The binder covers a patch of the divalent-cation tolerance protein CutA where exposed β-strands meet neighboring loops. This surface offers backbone groups for hydrogen bonding, aromatic and proline rings for packing, and several acidic side chains. The binder is a nanobody (VHH), which reaches the patch mainly through its three variable loops, CDR1, CDR2 and CDR3.

Target sequence: MSSADDIQIVFCTVPDPDSGQRIASHLVEYRLAACVNLIPEIKSVYRWKGEICTDSESLLMIKSRVADYKDLESTLCRLHPYELPEIIAVPLTNGLSAYLDWVRSIKNEAP

Starting nanobody sequence: QVQLQESGGGLVQPGGSLRLSCAASGTSLSVSATGWYRQAPGKERELVASINPRGSTKYAESVEGRFTISRDNVKNTLYLQMNSLKPEDTAMYYCRDKWSDSWGQGTQVTVSS

Structure prediction before any mutation:
């Protein structure tokens, strides 16, 4: 069992890169994520209200502590332009030890 | 095959209004991400406004508050209402289906006194 299972990647799809940037900046500023990657121009195929839709969206890849998931999810729902946003998480199995320690440290800094 | 045809461009004085239309065939606007782009001479094509199937809209900062994107799913037509037009809005305007990367031929908008 990897010692990385207290760290997660949360995926969150946003309709456009400006929404993604706004949300990413907020998450890092408020220490809900150590790092957020914004992947623009993903192509999405999904069923919505009985129809198969095709869309061009952006993807947030969020590195955070598993312990922060509940607050992270709540914040994402509050900031997200969609009524039903994609918010799903996977735990890490491995990672560079120094990087994982850095992720763990995001809430340790005093003012 | 997706086909897009723009119309409604023209010459207008500053402060005027125009409504662009984009008739679509080979795709349904209700289930496809579409948008309006423009290109001025010597510049790259830029996004003006877009709308996705979930109804989320996005506008370029330079047009926000002045332009409105909409669609009529019965007529399968995308619209751009352009108000308070400025000389800087002078460009060829294109509609695009983002999924298929299909473009219309463009309609010219010229804002000049």
């Amino acid at each position: 069992m990897s010692s990385a299972d207290d760290i997660q990647i949360v995926f969150c799809t946003v309709p456009d890169p400006d929404s993604g940037q706004r949300i990413a900046s907020h998450l890092v500023e408020y220490r809900l994520a150590a790092c957020v990657n914004l992947i623009p121009e993903i192509k999405s195929v999904y069923r919505w209200k009985g129809e198969i839709c095709t869309d061009s969206e952006s993807l947030l890849m969020i590195k955070s502590r598993v312990a922060d998931y509940k607050d992270l999810e709540s914040t994402l729902c509050r900031l997200h332009p969609y009524e039903l946003p994609e918010i799903i998480a996977v735990p890490l199995t491995n990672g560079l030890s120094a990087y994982l320690d850095w992720v763990r440290s995001i809430k340790n800094e005093a003012p | 095959q997706v086909q897009l045809q723009e119309s409604g461009g023209g010459l207008v004085q500053p402060g005027g209004s125009l409504r662009l239309s984009c008739a679509a065939s080979g795709t349904s606007l209700s289930v496809s991400a579409t948008g309006w782009y423009r290109q001025a001479p010597g510049k790259e094509r830029e996004l003006v406004a877009s709308i996705n199937p979930r109804g989320s809209t996005k506008y370029a900062e330079s047009v926000e508050g002045r332009f409105t994107i909409s669609r009529d799913n019965v007529k399968n037509t995308l619209y751009l209402q352009m108000n308070s037009l400025k000389p800087e809005d002078t460009a060829m305007y294109y509609c695009r289906d983002k999924w298929s990367d299909s473009w219309g031929q463009g309609t010219q908008v010229t804002v000049s006194s």

All structures and binding effects described here are computed, and none has been measured. Residues are numbered sequentially along each chain, without an antibody numbering scheme. Each trial edits the working design, meaning the best design so far.

## Trial 1: Positions 53 and 54

A variant with serine in place of Pro53 and isoleucine in place of Arg54 is compared with the starting design, and its predicted binding is worse. In the original CDR2, Pro53 rests against the target's Cys53 and Asp55. Arg54 lies against target residues Tyr46, Trp48 and Tyr82 and hydrogen bonds to the backbone of Leu84.

The variant cannot be placed reliably on CutA. Proline stiffens a loop, and isoleucine lacks arginine's reach and side-chain donors, so either edit could be responsible. Neither is kept.

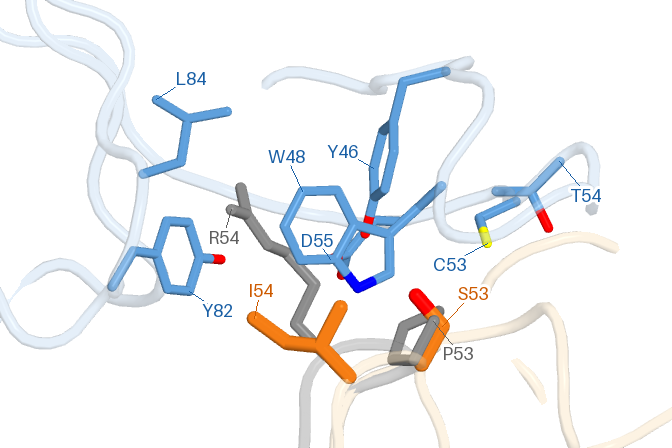
Ser53 and Ile54, laid onto the earlier pose near target Tyr46, Trp48, Cys53 and Asp55, with old side chains gray, new ones orange and target residues blue. Dashes in these pictures mark polar contacts in a single prediction; a bond that most other predictions lack is treated as absent in the text.

## Trial 2: Position 58

Asparagine in place of Lys58, when introduced into the working design, shifts predicted binding very favorably. The CDR2 lysine touches the target's Asp16 and forms a salt bridge with Asp18, whereas asparagine retains only the Asp16 contact.

The contacts alone do not explain so large a gain. An exposed salt bridge often contributes little, because it must compete with water, and a shorter side chain may simply fit better. Asn58 is carried forward.

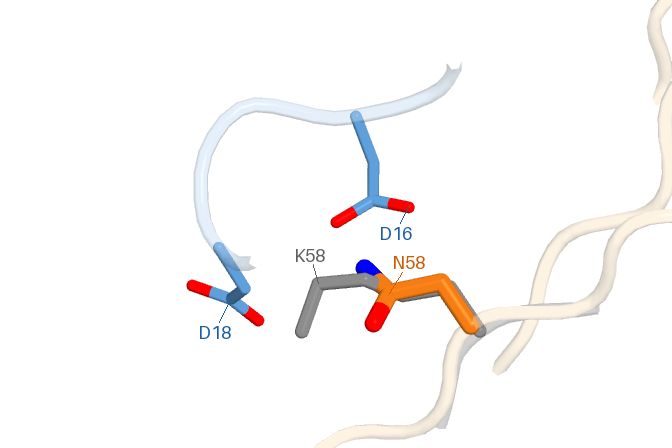
Asparagine in place of Lys58, beside target Asp16 and Asp18.

## Trial 3: Positions 31 and 52

It would seem that phenylalanine in place of Val31, together with serine in place of Asn52, leaves predicted affinity much lower. Val31 in CDR1 sits against the target strand from Glu51 to Cys53 and pairs its backbone with that of Thr54. Asn52 in CDR2 hydrogen bonds to the target's Asp55 and Tyr82.

No dependable complex emerges. The ring may crowd the strand, or serine may be too short to reach asparagine's partners, but the effects cannot be separated. Both edits are dropped.

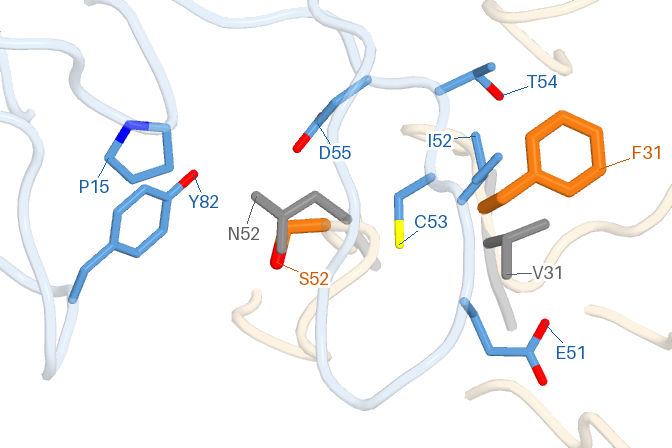
Phe31 and Ser52, laid onto the earlier pose near target Glu51, Cys53, Asp55 and Tyr82.

## Trial 4: Positions 32 and 98

Tyrosine in place of Ser32, combined with arginine in place of Lys98, is predicted to weaken binding greatly. Ser32 in CDR1 only grazes the target's Thr54, while Lys98 in CDR3 leans on the target's Ser56. Both replacements add bulk beside the same strand, so crowding is plausible, although the variant's position is too uncertain to show it. The working design is unchanged.

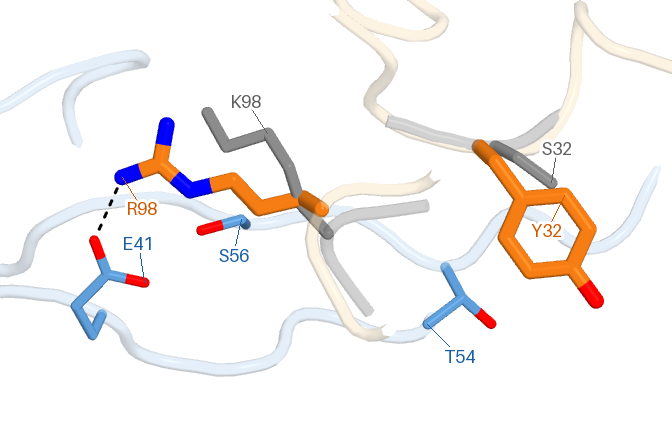
Tyr32 and Arg98, with target Glu41, Thr54 and Ser56.

## Trial 5: Position 56

The variant with lysine in place of the binder's Ser56 is set against the working design, and its computed binding is far worse. The small CDR2 serine fits against the target's Pro15. With lysine there is no trustworthy model of the contacts. A positive charge might appear suited to an acidic target, but this spot may lack room for so long a side chain. Serine stays.

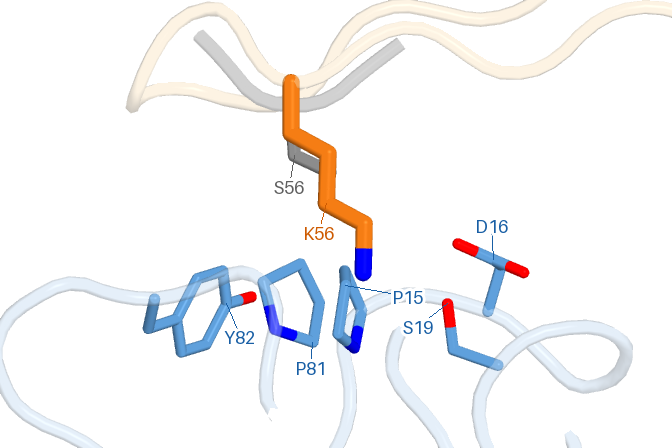
Lysine in place of Ser56, laid onto the earlier pose near target Pro15, Asp16, Pro81 and Tyr82.

## Trial 6: Position 98

Glutamine in place of Lys98 shifts modelled binding unfavorably. Where lysine packs against the target's Ser56, glutamine merely brushes that residue and Lys43. The binder's Val31 also loses contact with target Ile52. This single edit suggests that lysine's length, its charge or both are useful here, and Lys98 is retained.

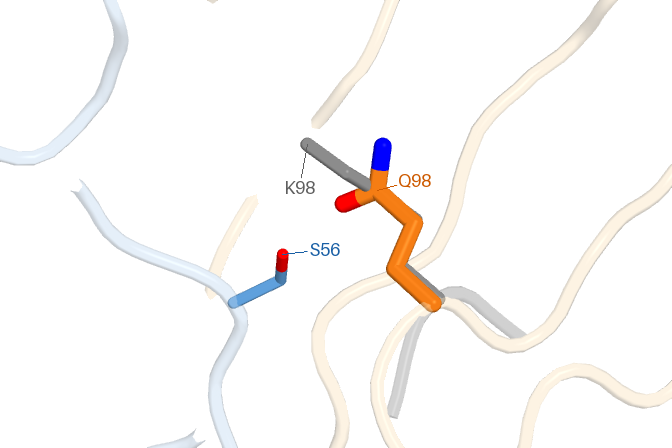
Glutamine in place of Lys98, beside target Ser56.

## Trial 7: Position 33

Proline in place of Ala33 appears to leave expected affinity far lower. Ala33 in CDR1 makes a backbone hydrogen bond with the target's Thr54 and touches Asp55. Proline keeps the Asp55 contact but loses the bond. Elsewhere, binder Ser30 gains a hydrogen bond to target Glu51, while Val31, Asn58 and Lys98 lose their respective contacts with target Ile52, Asp16 and Ser56.

Proline has no backbone amide hydrogen to donate, so it probably disrupts the pairing between CDR1 and the target strand. The edit is discarded.

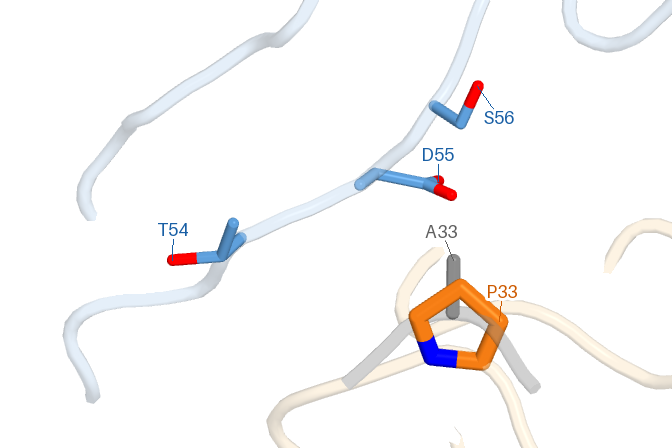
Proline in place of Ala33, with target Thr54, Asp55 and Ser56.

## Trial 8: Positions 52 and 56

Arginine in place of Asn52, with aspartate in place of Ser56, is predicted to strengthen binding. Position 52 exchanges its hydrogen bonds to the target's Asp55 and Tyr82 for packing against Tyr82. Position 56 moves from target Pro15 to Tyr82 and hydrogen bonds to the backbone of Glu83, despite that residue's nearby negative charge.

The surrounding interface adjusts too. Framework residue Leu47 now meets target Asp16, and Asn58 touches target Pro15 and hydrogen bonds to Asp16. Val31, Pro53 and Arg54 lose contact with target Ile52, Asp55 and Tyr82, respectively. The gain may reflect a closer fit to the target's loops, though neither edit can be credited alone. Both enter the working design.

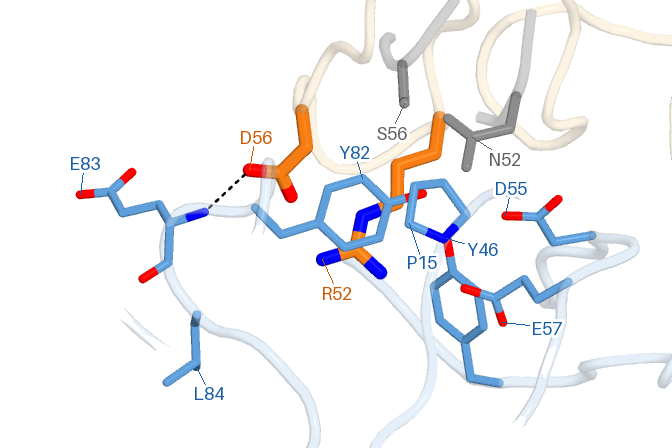
Arg52 and Asp56, with target Pro15, Asp55, Tyr82 and Glu83.

## Trial 9: Position 57

The variant with lysine in place of Thr57 is weighed against the working design, and its predicted binding is about equivalent. Either side chain at this CDR2 position makes only glancing contact with the target's Pro81 and Tyr82, which probably explains why the added length and charge matter little. Thr57 remains.

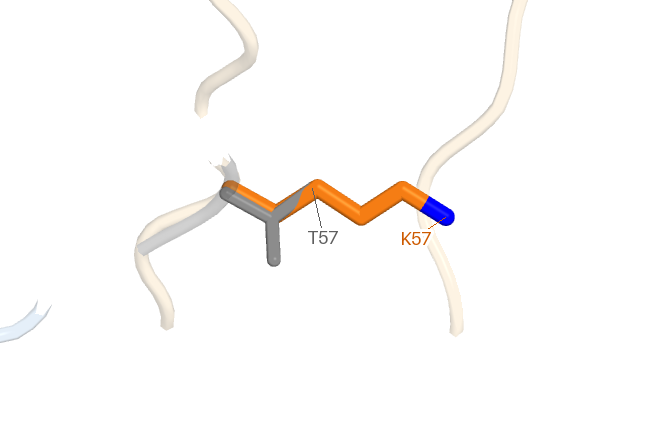
Lysine in place of Thr57, with no target residue near enough to be drawn.

## Trial 10: Positions 32 and 58

Tyrosine in place of Ser32 and serine in place of Asn58, introduced together, shift computed binding very unfavorably. Ser32 hardly reaches target Thr54, but Asn58 now nestles against target Pro15 and Pro81 and hydrogen bonds to Asp16.

The variant has no well-defined binding arrangement. Serine may be too short to preserve those loop contacts, and Tyr32 again accompanies a large loss, though it is not tested alone. Neither edit is adopted.

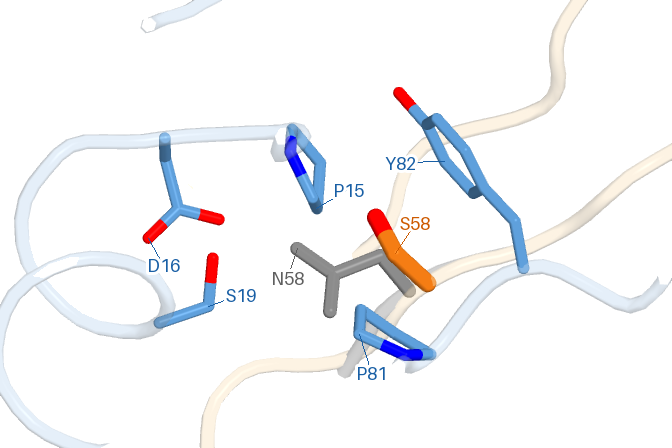
Serine in place of Asn58, with target Pro15, Asp16 and Pro81.

## Trial 11: Position 31

It would seem that tyrosine in place of Val31 lowers modelled affinity. Both residues lie against the target's Glu51 and Cys53 and keep the backbone hydrogen bond with Thr54, so the contacts do not account for the difference. Valine branches at its β-carbon, a shape that favors an extended backbone, and it may suit this pairing better than a bulky ring. The working design keeps valine.

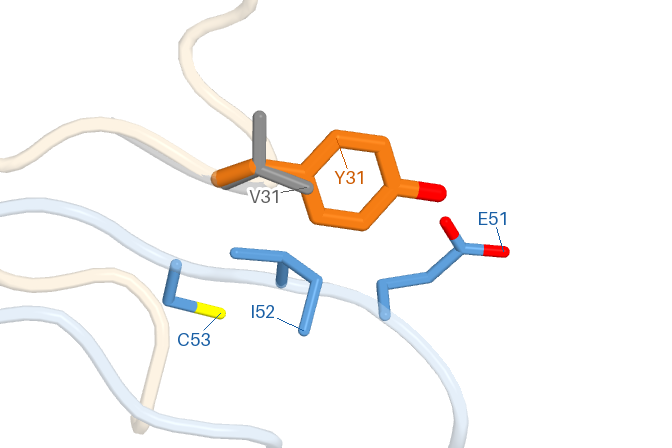
Tyrosine in place of Val31, beside target Glu51, Ile52 and Cys53.

## Trial 12: Positions 52 and 98

Valine in place of Arg52, with isoleucine in place of Lys98, is predicted to weaken binding sharply. Arg52 rests on the target's Tyr82. In the current working design, Lys98 forms a salt bridge with target Asp55 and hydrogen bonds to the target backbone at Pro15 and Ser56.

The new contacts cannot be assigned with confidence, but isoleucine's hydrocarbon side chain can make none of those polar interactions. Valine may add to the loss, and both edits are set aside.

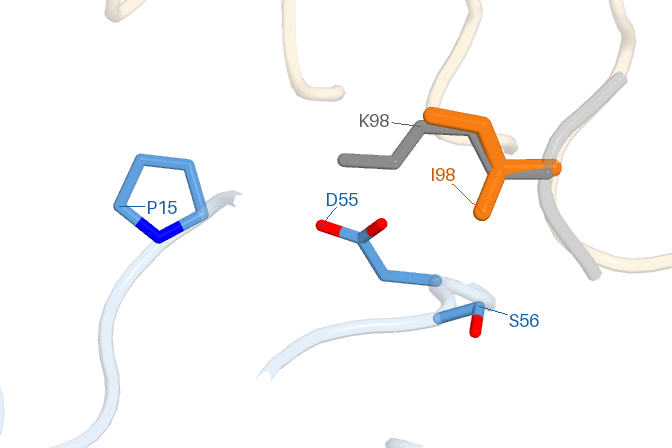
Isoleucine in place of Lys98, laid onto the earlier pose near target Pro15, Asp55 and Ser56.

## Trial 13: Positions 52 and 58

A variant with valine in place of Arg52 and lysine in place of Asn58 is compared with the working design, and its expected binding is far worse. The edits remove the arginine beside target Tyr82 and the asparagine that engages Pro15, Asp16 and Pro81, and no reliable pose results. The outcome agrees with the earlier preference for asparagine over lysine, although valine's share is unknown. Neither edit is carried forward.

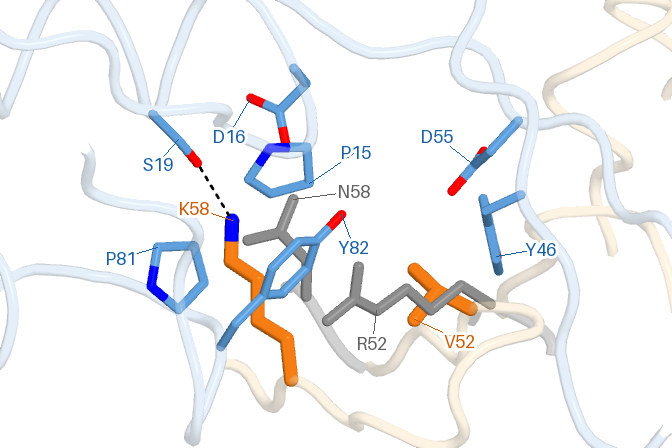
Val52 and Lys58, with target Pro15, Asp16, Pro81 and Tyr82.

## Trial 14: Position 52

Lysine in place of Arg52 moves predicted binding strongly in the unfavorable direction. Arginine contacts the target's Tyr82, while the placement of the lysine variant is unresolved. Positive charge alone is evidently insufficient. A flat end group with several hydrogen-bonding atoms, which arginine and the original asparagine both have, may sit better beside the aromatic ring. Lysine is not adopted.

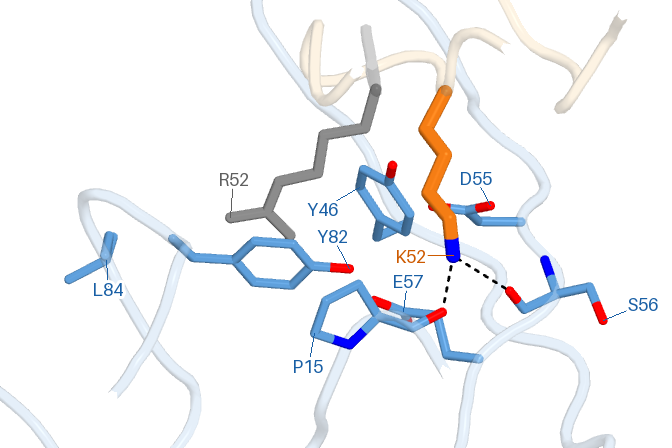
Lysine in place of Arg52, with target Tyr46, Asp55 and Tyr82.

## Trial 15: Positions 54 and 56

Tryptophan in place of Arg54, together with valine in place of Asp56, appears to leave computed affinity much lower. Arg54 lies along the target's Tyr46 and Trp48, and Asp56 contacts target Tyr82 and the backbone of Glu83.

How the variant would sit is unclear. Rigid tryptophan may not fit where flexible arginine does, and valine's side chain cannot accept a hydrogen bond. The working design stays as it is.

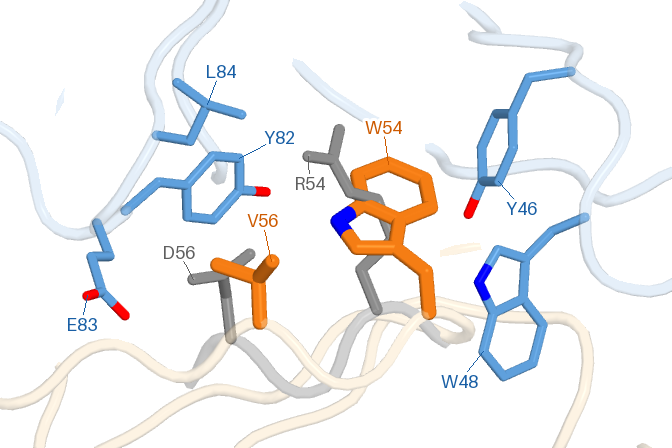
Trp54 and Val56, with target Tyr46, Trp48, Tyr82 and Glu83.

## Trial 16: Positions 31 and 52

Threonine in place of Val31, with asparagine in place of Arg52, is predicted to strengthen binding. Threonine is β-branched like valine and preserves the contacts with target Glu51 and Cys53, along with the backbone bond to Thr54. The restored Asn52 gives up arginine's packing and only skims target Tyr46, Asp55 and Tyr82. Meanwhile, the binder's Arg54 gains a hydrogen bond to Tyr46.

That bond may contribute, as may a more polar side chain beside Glu51, but the trial does not isolate either edit. Both are kept.

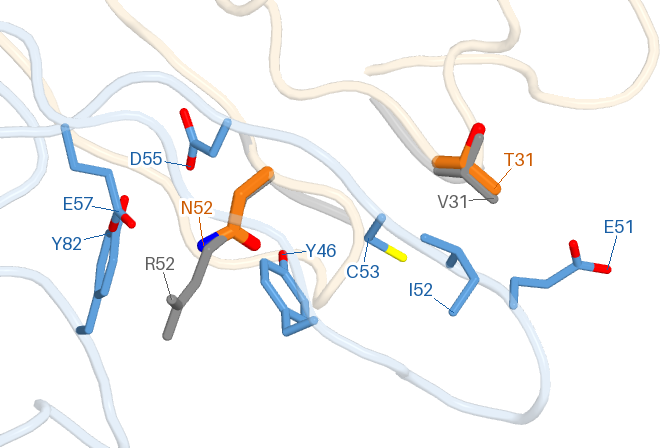
Thr31 and Asn52, with target Tyr46, Glu51, Cys53, Asp55 and Tyr82.

## What CutA asks of a binder

The design from trial 16 is the best overall. It differs from the start by Thr31, Asp56 and Asn58, its predicted binding is far better, and its interface is modelled with confidence.

Final nanobody sequence: QVQLQESGGGLVQPGGSLRLSCAASGTSLSTSATGWYRQAPGKERELVASINPRGDTNYAESVEGRFTISRDNVKNTLYLQMNSLKPEDTAMYYCRDKWSDSWGQGTQVTVSS

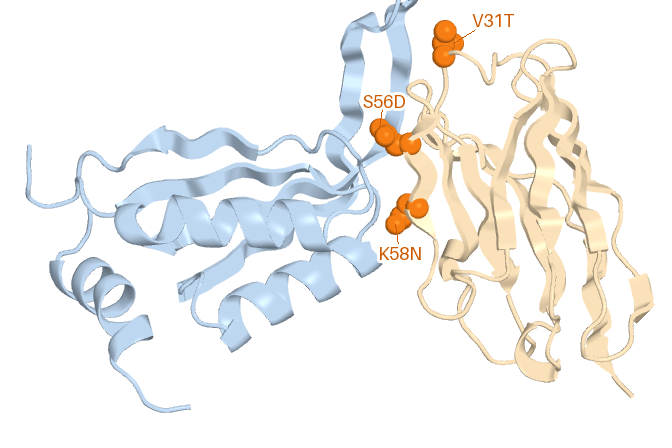
The final complex, with the target pale blue, the binder pale orange and the side chains that differ from the start as orange spheres.

The predictions favor a CDR1 that pairs its backbone with the target's Thr54, using a compact β-branched residue at position 31 and alanine at 33. In CDR2, they favor keeping Pro53 and Arg54 together against the patch formed by target Tyr46, Trp48 and Cys53. Asparagine at 58, beside target Pro15, Asp16 and Pro81, gives the clearest gain from a single edit. Position 56 appears to suit a short polar or acidic side chain, position 52 accepts asparagine or arginine in the combinations tried, and position 57 tolerates threonine or lysine.

In CDR3, the predictions favor lysine at 98, where it reaches target Asp55 and nearby backbone groups. Trp99 lies against target Lys43, Val45 and Thr54, while in the framework Leu47 touches target Asp16 and Glu61 forms a salt bridge with Arg22. These three binder residues are never edited, so their preferences are untested.

The predictions disfavor proline at 33, tyrosine at 31, glutamine at 98 and lysine at 52, 56 or 58, despite the acidic surface. Every paired edit that introduces an aromatic or branched hydrophobic residue also fares worse. Overall, they favor intact backbone pairing and polar side chains sized to reach specific partners.